Biochemist: This site asks a binder to do two things at once. Acidic and basic side chains sit close together on a helical surface, so a charge that suits one neighbor may repel the next, while small and nonpolar patches between them offer grease but little depth. The target is an acyl carrier protein from Myxococcota, one of the small proteins that carry growing acyl chains in fatty acid synthesis.

Target, acyl carrier protein: MTMTPAQARQRVAEALARVAPEIDLADVEDDVDLREELDIDSMDFRRFVIELCQALAVDIPEADYGRLATLGGAIEYVRERVASA

The binder is an antibody Fv, with HC for its heavy chain and LC for its light chain, numbered sequentially along each chain.

Starting design, VH then VL: VH: DVQLQESGPSLVKPSQTLSLTCSVTGDPSLIDVLSWIRKFPGNRLEYMGYVEDEGDIFYNPSLKSRISITRDTSKNQYYLDLNSVTTEDTATYYCANLGGGYWGQGTLVTVSA VL: DIVLTQSPATLSVTPGNSVSLSCRASQSVYRVLHWYQQKSHESPRLLIKFASTRLSGIPSRFSGSGSGTDFTLSINSVETEDFGMYFCQQDFRDPSTFGGGTKLEIK

Here is the predicted structure of the unmutated complex.
Amino acid sequence: MTMTPAQARQRVAEALARVAPEIDLADVEDDVDLREELDIDSMDFRRFVIELCQALAVDIPEADYGRLATLGGAIEYVRERVASA
Amino acid sequence: DVQLQESGPSLVKPSQTLSLTCSVTGDPSLIDVLSWIRKFPGNRLEYMGYVEDEGDIFYNPSLKSRISITRDTSKNQYYLDLNSVTTEDTATYYCANLGGGYWGQGTLVTVSA
Amino acid sequence: DIVLTQSPATLSVTPGNSVSLSCRASQSVYRVLHWYQQKSHESPRLLIKFASTRLSGIPSRFSGSGSGTDFTLSINSVETEDFGMYFCQQDFRDPSTFGGGTKLEIK
């Protein structure tokens, strides 16, 4: 499966919107820390990961959660994960 | 497996539209994104744009007013139109599925009066 | 657009020796950086995806490393079939862009 840059960004943004609907994601820079800069708590972060796993039909091990700390990291991660599935 | 092949004229006059076809044989389900790339004299590669299987299209802003990418799923064909060409559009044109590493053989298009 | 700068432009090597090719991005592309080989009169051949993942069928003497802005393609014990052009490509942000290439030639 090939995922374009725009598709990956859209999927990550949709998953974030489900746990943090009040955030305007159009203004979020790639390197912004989701938890520290956007005040996404640990429970909502886990829900975000669950939303990604479901939307992309992949497993994301807890050891990889650090790679999802920023918007850009999450985009890269899902692109690589989907490419190897 | 899948194969891609570009076809179209090798010579186009300035101000005309360059039109190319990419034909897909083998397993077309492997082509979820079809990209057009060109290689200029001097080995510079430029990504032109793509169309994906659900219909979304991207055009490189450097070409946005001149480029059109379309497809015909019944023929397993994809099309590139580049309007108002100049000699600077002389290049080898490729269609590709980049994620799978599938490239056509390339077709040289020369723009000359 | 994200600019990829490849160095050196030409690299002369005796078969059997090892080489490293550099690609530097003008801004972070994370690990979404791919390496291609292109020989004369052929289409590009994908070698490495996502900085370090070698495609099936690519010899193990090819390896990639790096993340963010600095990337390296390494070829251990260069063989005569390895001579040609090498390009990096970022695909993190549209439009995707390519480096200017490194020509690997026989010394």

Structural biologist: Everything we discuss is computed, not measured: a model predicts the interfaces and scores how each change shifts binding. The starting design is the first baseline.

Biochemist: Trial 1 is LC Phe50 to Tyr. What does Phe50 touch, and how does the substitution fare?

Structural biologist: Phe50, in CDR-L2, lies against the target's Arg79, Glu80 and Ala83. With Tyr the design is less likely to bind, by the model, so the baseline stays. Tyr50 gains a side-chain hydrogen bond to the backbone of Arg79 but loses the contact with Ala83. Perhaps the added hydroxyl is a poor match for a spot that includes a nonpolar alanine.

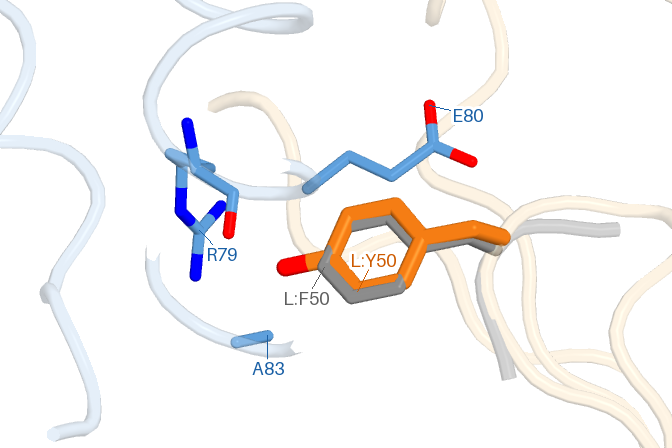
LC Phe50 to Tyr beside target Arg79, Glu80 and Ala83, with the old side chain in gray, the new one in orange and the target's residues in blue. Here and below, any dashes link polar atoms that lie close in one sampled model; a bond that most other predictions lack is treated as absent in the text.

Biochemist: Trial 2 is LC Val32 to Ala, in CDR-L1.

Structural biologist: Val32 rests on the target's Glu76. The Ala version is predicted to bind better and becomes the new baseline. Ala32 itself makes only slight contact with Glu76 and Arg79. Elsewhere, LC Phe92 now reaches Glu76, while LC Asp94 lets go of Pro5. The smaller side chain may leave its neighbors more room to settle.

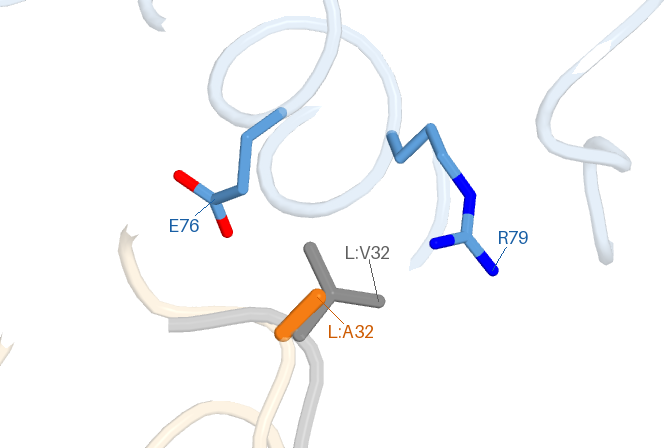
LC Val32 to Ala, with target Glu76 and Arg79.

Biochemist: Trial 3 joins three light-chain substitutions on that Ala32 baseline: Tyr30 to Phe, Arg31 to Ile and Phe92 to Leu.

Structural biologist: In the baseline, Tyr30 covers the target's Gly72, Gly73 and Glu76. Arg31 lies along Glu76 and Glu80, with a salt bridge to Glu80, though Arg67 is a like charge nearby. Phe92 contacts Asp30, Gly72, Ile75 and Glu76. The triple variant is much less likely to bind, by the model, and is not kept. The model finds no placement it trusts, so there are no new contacts to read. Losing the positive charge beside two glutamates is a plausible contributor, but the trial can't separate the three.

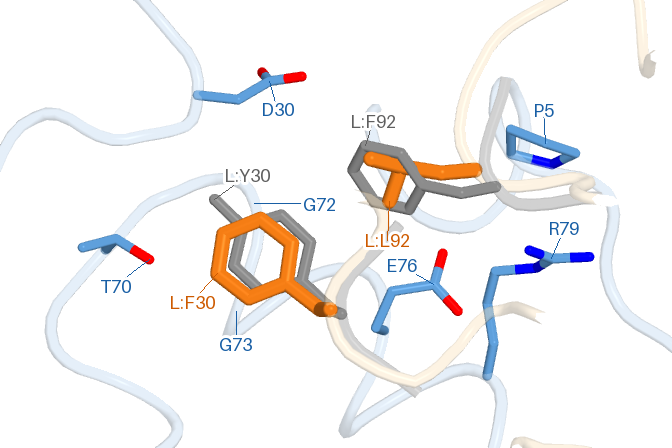
LC Tyr30 to Phe and LC Phe92 to Leu, near target Pro5, Asp30, Thr70, Gly72, Gly73, Glu76 and Arg79.

Biochemist: Trial 4 also changes three light-chain residues: Tyr30 to Trp, Phe50 to Ile and Asp91 to Asn.

Structural biologist: We have met Tyr30 and Phe50. Asp91, in CDR-L3, forms a salt bridge with the target's Arg79 and a hydrogen bond to it through its own backbone. This combination is predicted to bind far worse, and the baseline holds. Again no reliable pose emerges. Asn lacks the charge needed for that salt bridge, which may be part of the cost, but the blame stays shared.

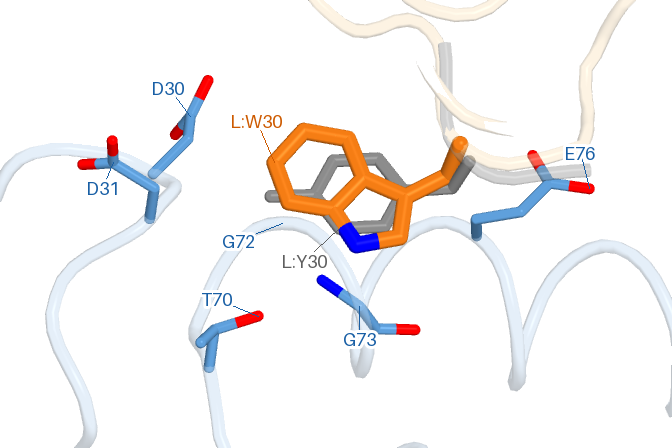
LC Tyr30 to Trp, with target Asp30, Asp31, Thr70, Gly72, Gly73 and Glu76.

Biochemist: Trial 5 reaches into the heavy chain: HC Asp32 to Leu, with LC Tyr30 to Phe and LC Phe92 to Leu.

Structural biologist: HC Asp32, in CDR-H1, packs against the target's Thr2 and hydrogen-bonds to both its side chain and its backbone. By the model, the variant is much less likely to bind, so it is dropped. Its binding mode is left unresolved. Leu cannot replace Asp32's side-chain hydrogen bonds, which may matter here, though the other two substitutions are equally open to suspicion.

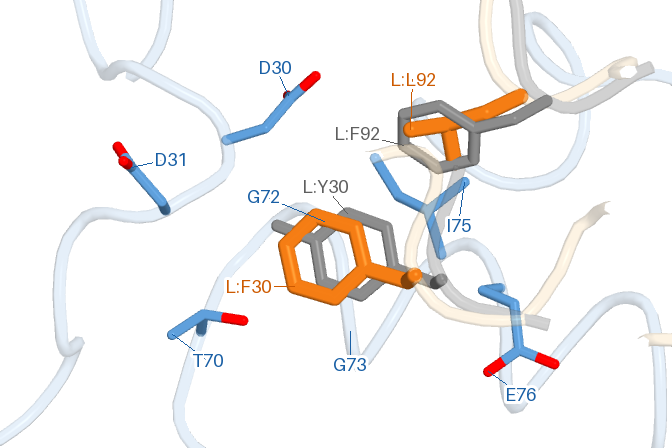
LC Tyr30 to Phe and LC Phe92 to Leu, with target Asp30, Asp31, Thr70, Gly72, Gly73, Ile75 and Glu76.

Biochemist: Trial 6 stays in the light chain: Tyr30 to Met, Arg31 to Glu and Phe50 to Trp.

Structural biologist: The old residues cover Gly72 and Gly73, the acidic pair Glu76 and Glu80, and the Arg79 to Ala83 stretch. The prediction is far worse binding, and the baseline is unchanged. The model can't place the variant with confidence. Arg31 to Glu sets a negative charge where the target already has two, so repulsion is a reasonable suspect, though not an isolated one.

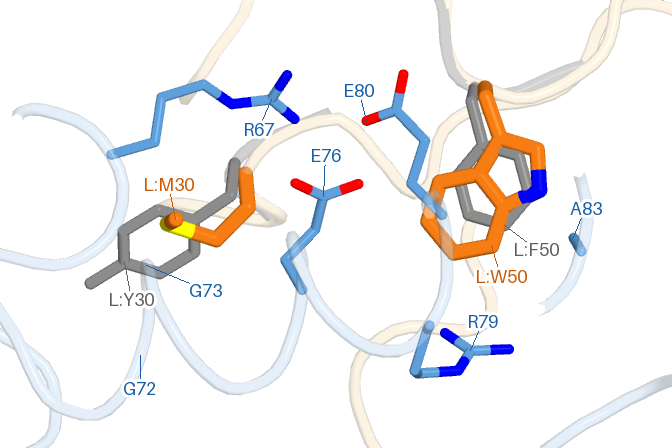
LC Tyr30 to Met and LC Phe50 to Trp, laid onto the earlier design's pose, with target Arg67, Gly72, Gly73, Glu76, Arg79, Glu80 and Ala83.

Biochemist: Trial 7 is a single substitution, LC Phe92 to Trp. Phe92 touches Asp30, Gly72, Ile75 and Glu76.

Structural biologist: Trp makes the design much less likely to bind, by the model, and Phe92 stays. Yet the contacts look respectable: Trp92 hydrogen-bonds to Asp30 and still packs on Gly72, Ile75 and Glu76. LC Tyr30 moves against Asp30, and LC Arg31 makes a backbone hydrogen bond to Glu76. The contacts alone don't explain the drop; the larger ring may simply be too bulky.

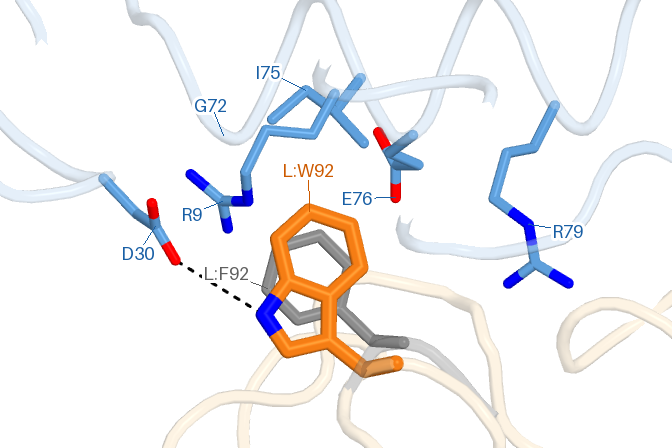
LC Phe92 to Trp, with target Arg9, Asp30, Gly72, Ile75, Glu76 and Arg79.

Biochemist: Trial 8 is HC Asp32 to Ser, at the residue that holds Thr2.

Structural biologist: Predicted binding is about the same, so the baseline keeps Asp32. Ser32 retains the side-chain hydrogen bond to the backbone of Thr2 but loses the one to its side chain, along with the packing. The retained bond may be enough, since Ser is also small and polar.

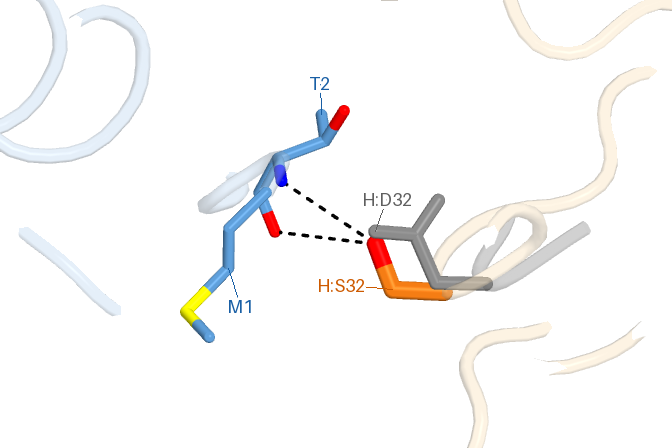
HC Asp32 to Ser, with target Met1 and Thr2.

Biochemist: Trial 9 goes back to LC Phe92, this time to Gly.

Structural biologist: That variant is predicted to bind far worse and is set aside. Gly92 grazes Glu76 and little else. Around it, LC Tyr30 picks up a hydrogen bond to Asp31, LC Arg93 trades its salt bridge with Asp30 for one with Asp31 and moves away from Arg9, and HC Asp32 loses its hydrogen bond to Thr2. The likely reason is the missing side chain, which leaves nothing to fill the space by Gly72 and Ile75.

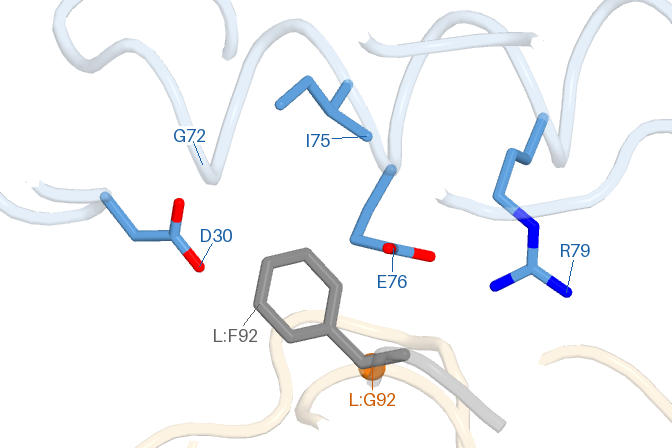
LC Phe92 to Gly, with target Asp30, Gly72, Ile75, Glu76 and Arg79.

Biochemist: Trial 10 combines HC Asp32 to Phe, HC Tyr50 to Ile and LC Phe50 to Leu.

Structural biologist: HC Tyr50, in CDR-H2, packs on the target's Thr4; the other two hold Thr2 and the Arg79, Glu80 and Ala83 surface. The trio is much less likely to bind, by the model, and the baseline stands. No dependable pose comes out. Phe at HC 32 cannot make Asp's side-chain hydrogen bonds, which may contribute, but nothing here isolates it.

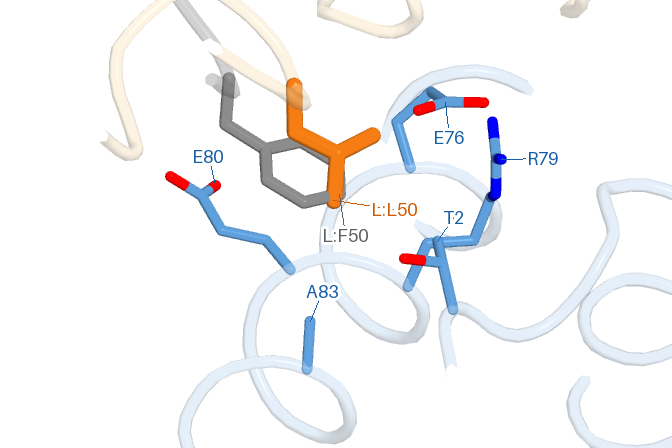
LC Phe50 to Leu, with target Thr2, Glu76, Arg79, Glu80 and Ala83.

Biochemist: Trial 11 takes LC Tyr30 to Phe by itself, removing only a hydroxyl above Gly72, Gly73 and Glu76.

Structural biologist: The design is less likely to bind, by the model, though the drop is smaller than in the combinations that included this substitution. Tyr30 remains. Oddly, Phe30 packs more widely, adding Asp30 and Asp31, and HC Asp32 now touches Met1. More contact with a worse prediction is not something the list explains; perhaps a purely nonpolar ring suits these acidic neighbors less well.

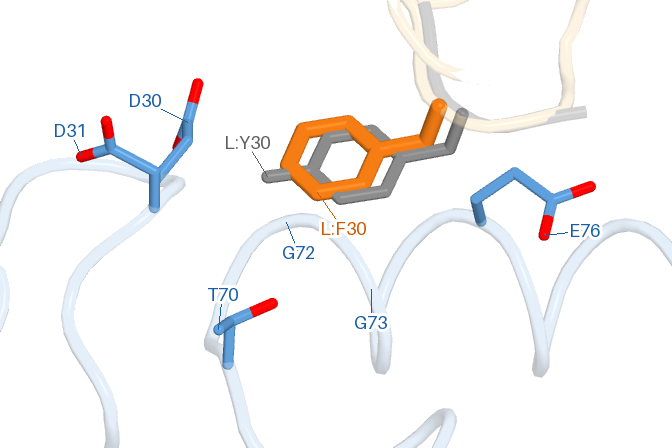
LC Tyr30 to Phe, with target Asp30, Asp31, Thr70, Gly72, Gly73 and Glu76.

Biochemist: Trial 12 takes the same Tyr30 to Gly.

Structural biologist: Predicted binding is far worse, and the baseline is kept. The model loses confidence in the whole arrangement, so new contacts can't be described. Gly removes the entire aromatic side chain, and probably with it the cover over Gly72, Gly73 and Glu76.

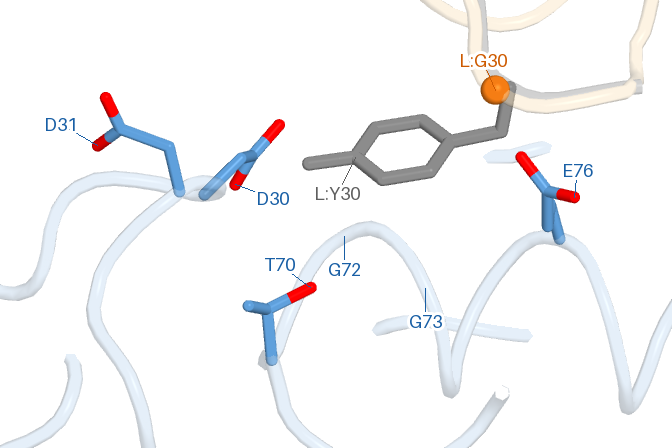
LC Tyr30 to Gly, with target Asp30, Asp31, Thr70, Gly72, Gly73 and Glu76.

Biochemist: Trial 13 is all heavy chain: Asp32 to Ser, Glu52 to Asn and Gly100 to Glu. Asp32 binds Thr2, Glu52 only brushes Gln7, and Gly100, in CDR-H3, has no steady contact.

Structural biologist: Together they are predicted to bind better, and the triple variant becomes the new baseline. Ser32 keeps its hydrogen bond to the backbone of Thr2, Asn52 lightly touches Thr4 and Gln7, and the Glu100 side chain hydrogen-bonds to the backbone of Met1. That new bond is a plausible source of the gain. Ser32 alone changed little in trial 8, but Asn52 and Glu100 are never separated.

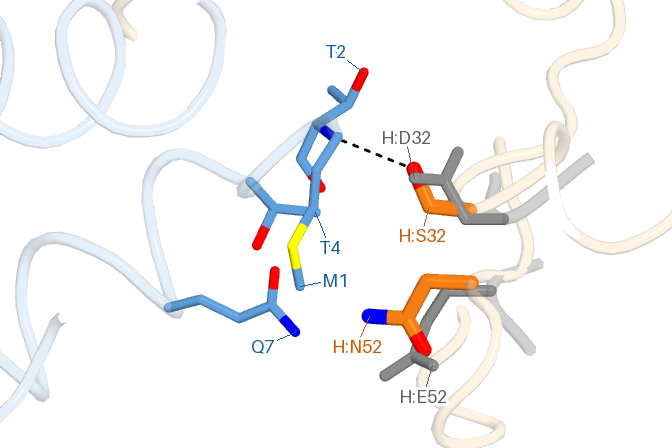
HC Asp32 to Ser and HC Glu52 to Asn, with target Met1, Thr2, Thr4 and Gln7.

Biochemist: Trial 14, on that baseline, is LC Phe92 to Met. Phe92 now contacts Gly72 and Glu76.

Structural biologist: The model sees essentially no difference, so Phe92 stays. Met92 touches Gly72, Ile75 and Glu76. Its side chain is nonpolar and fairly long, which may let it stand in for the ring.

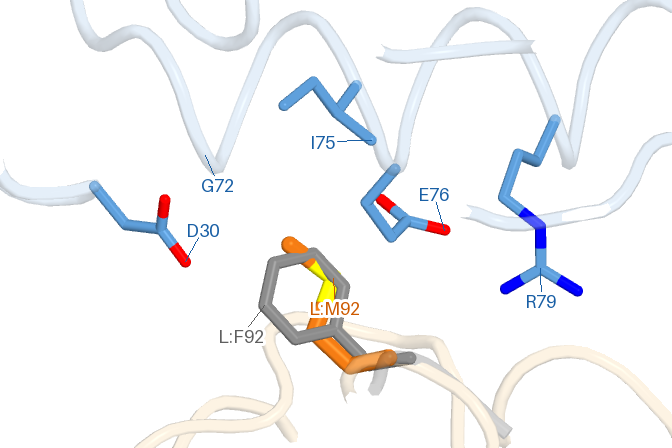
LC Phe92 to Met, with target Asp30, Gly72, Ile75, Glu76 and Arg79.

Biochemist: Trial 15 combines HC Asp56 to Asn, LC Phe50 to Met and LC Asp91 to Gln.

Structural biologist: HC Asp56 barely meets Gln7, while LC Phe50 and LC Asp91 both engage the Arg79 region. The variant is much less likely to bind, by the model, and is rejected without a trustworthy pose. Gln, being neutral, can't keep Asp91's salt bridge to Arg79, a likely but unisolated part of the loss.

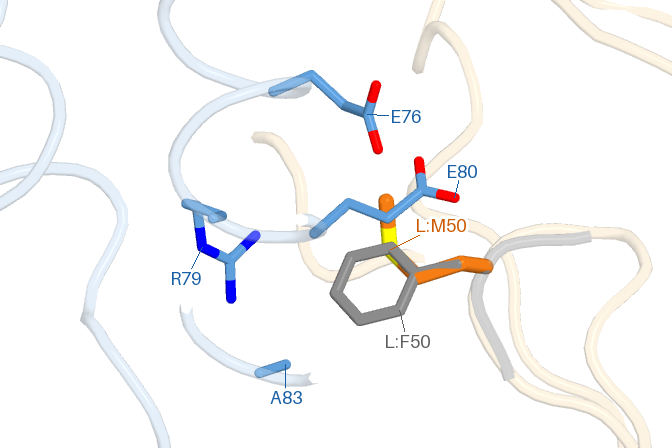
LC Phe50 to Met, laid onto the earlier design's pose, with target Glu76, Arg79, Glu80 and Ala83.

Biochemist: So which design is the best overall?

Structural biologist: The one from trial 13, carrying LC Ala32 with HC Ser32, Asn52 and Glu100. It is predicted to bind far better than the start, though the model is only moderately confident in its interface.

Final design, VH then VL: VH: DVQLQESGPSLVKPSQTLSLTCSVTGDPSLISVLSWIRKFPGNRLEYMGYVNDEGDIFYNPSLKSRISITRDTSKNQYYLDLNSVTTEDTATYYCANLGEGYWGQGTLVTVSA VL: DIVLTQSPATLSVTPGNSVSLSCRASQSVYRALHWYQQKSHESPRLLIKFASTRLSGIPSRFSGSGSGTDFTLSINSVETEDFGMYFCQQDFRDPSTFGGGTKLEIK

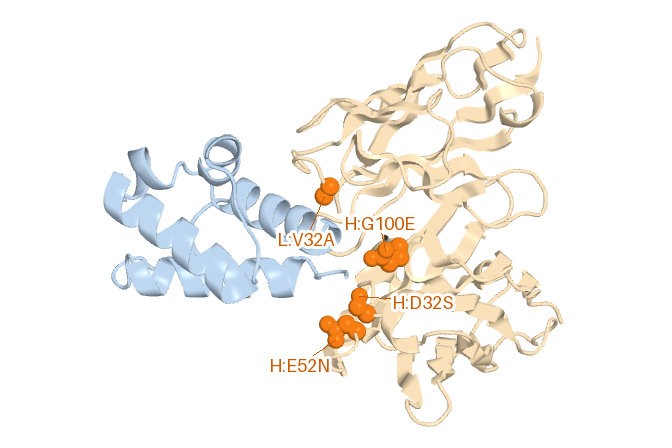
The whole final complex, with the target in pale blue, the binder in pale orange and the side chains that differ from the start as orange spheres.

Biochemist: What does this target want from a binder?

Structural biologist: The predictions favor a light chain that carries most of the interface. At LC 30 they favor Tyr over Gly and, less strongly, over Phe. At LC 92 they favor a nonpolar side chain of middling size: Phe and Met come out level, Gly and Trp fare far worse, and Leu is never tested alone. At LC 50, Phe beats Tyr; Ile, Leu, Met and Trp appear only in failed combinations, so their own effects are unknown.

Biochemist: And the charges?

Structural biologist: Match them locally. LC Arg31 faces Glu80, LC Asp91 faces Arg79, and LC Arg93 faces Asp30. Neutralizing or reversing the first two occurs only within combinations that fare far worse, so keeping them is prudent rather than proven, and Arg93 is never changed. At LC 32, small Ala is favored over Val.

Biochemist: The heavy chain?

Structural biologist: It holds the target's N-terminal end. A small polar residue at HC 32, Ser or Asp, can hydrogen-bond to Thr2, while HC Val33 and Tyr50 pack around Thr2 and Thr4. Glu at HC 100 may help by reaching Met1, with the credit still shared. What the predictions advise against is stripping away the light-chain aromatics, overfilling LC 92, or judging a substitution by its contact count alone.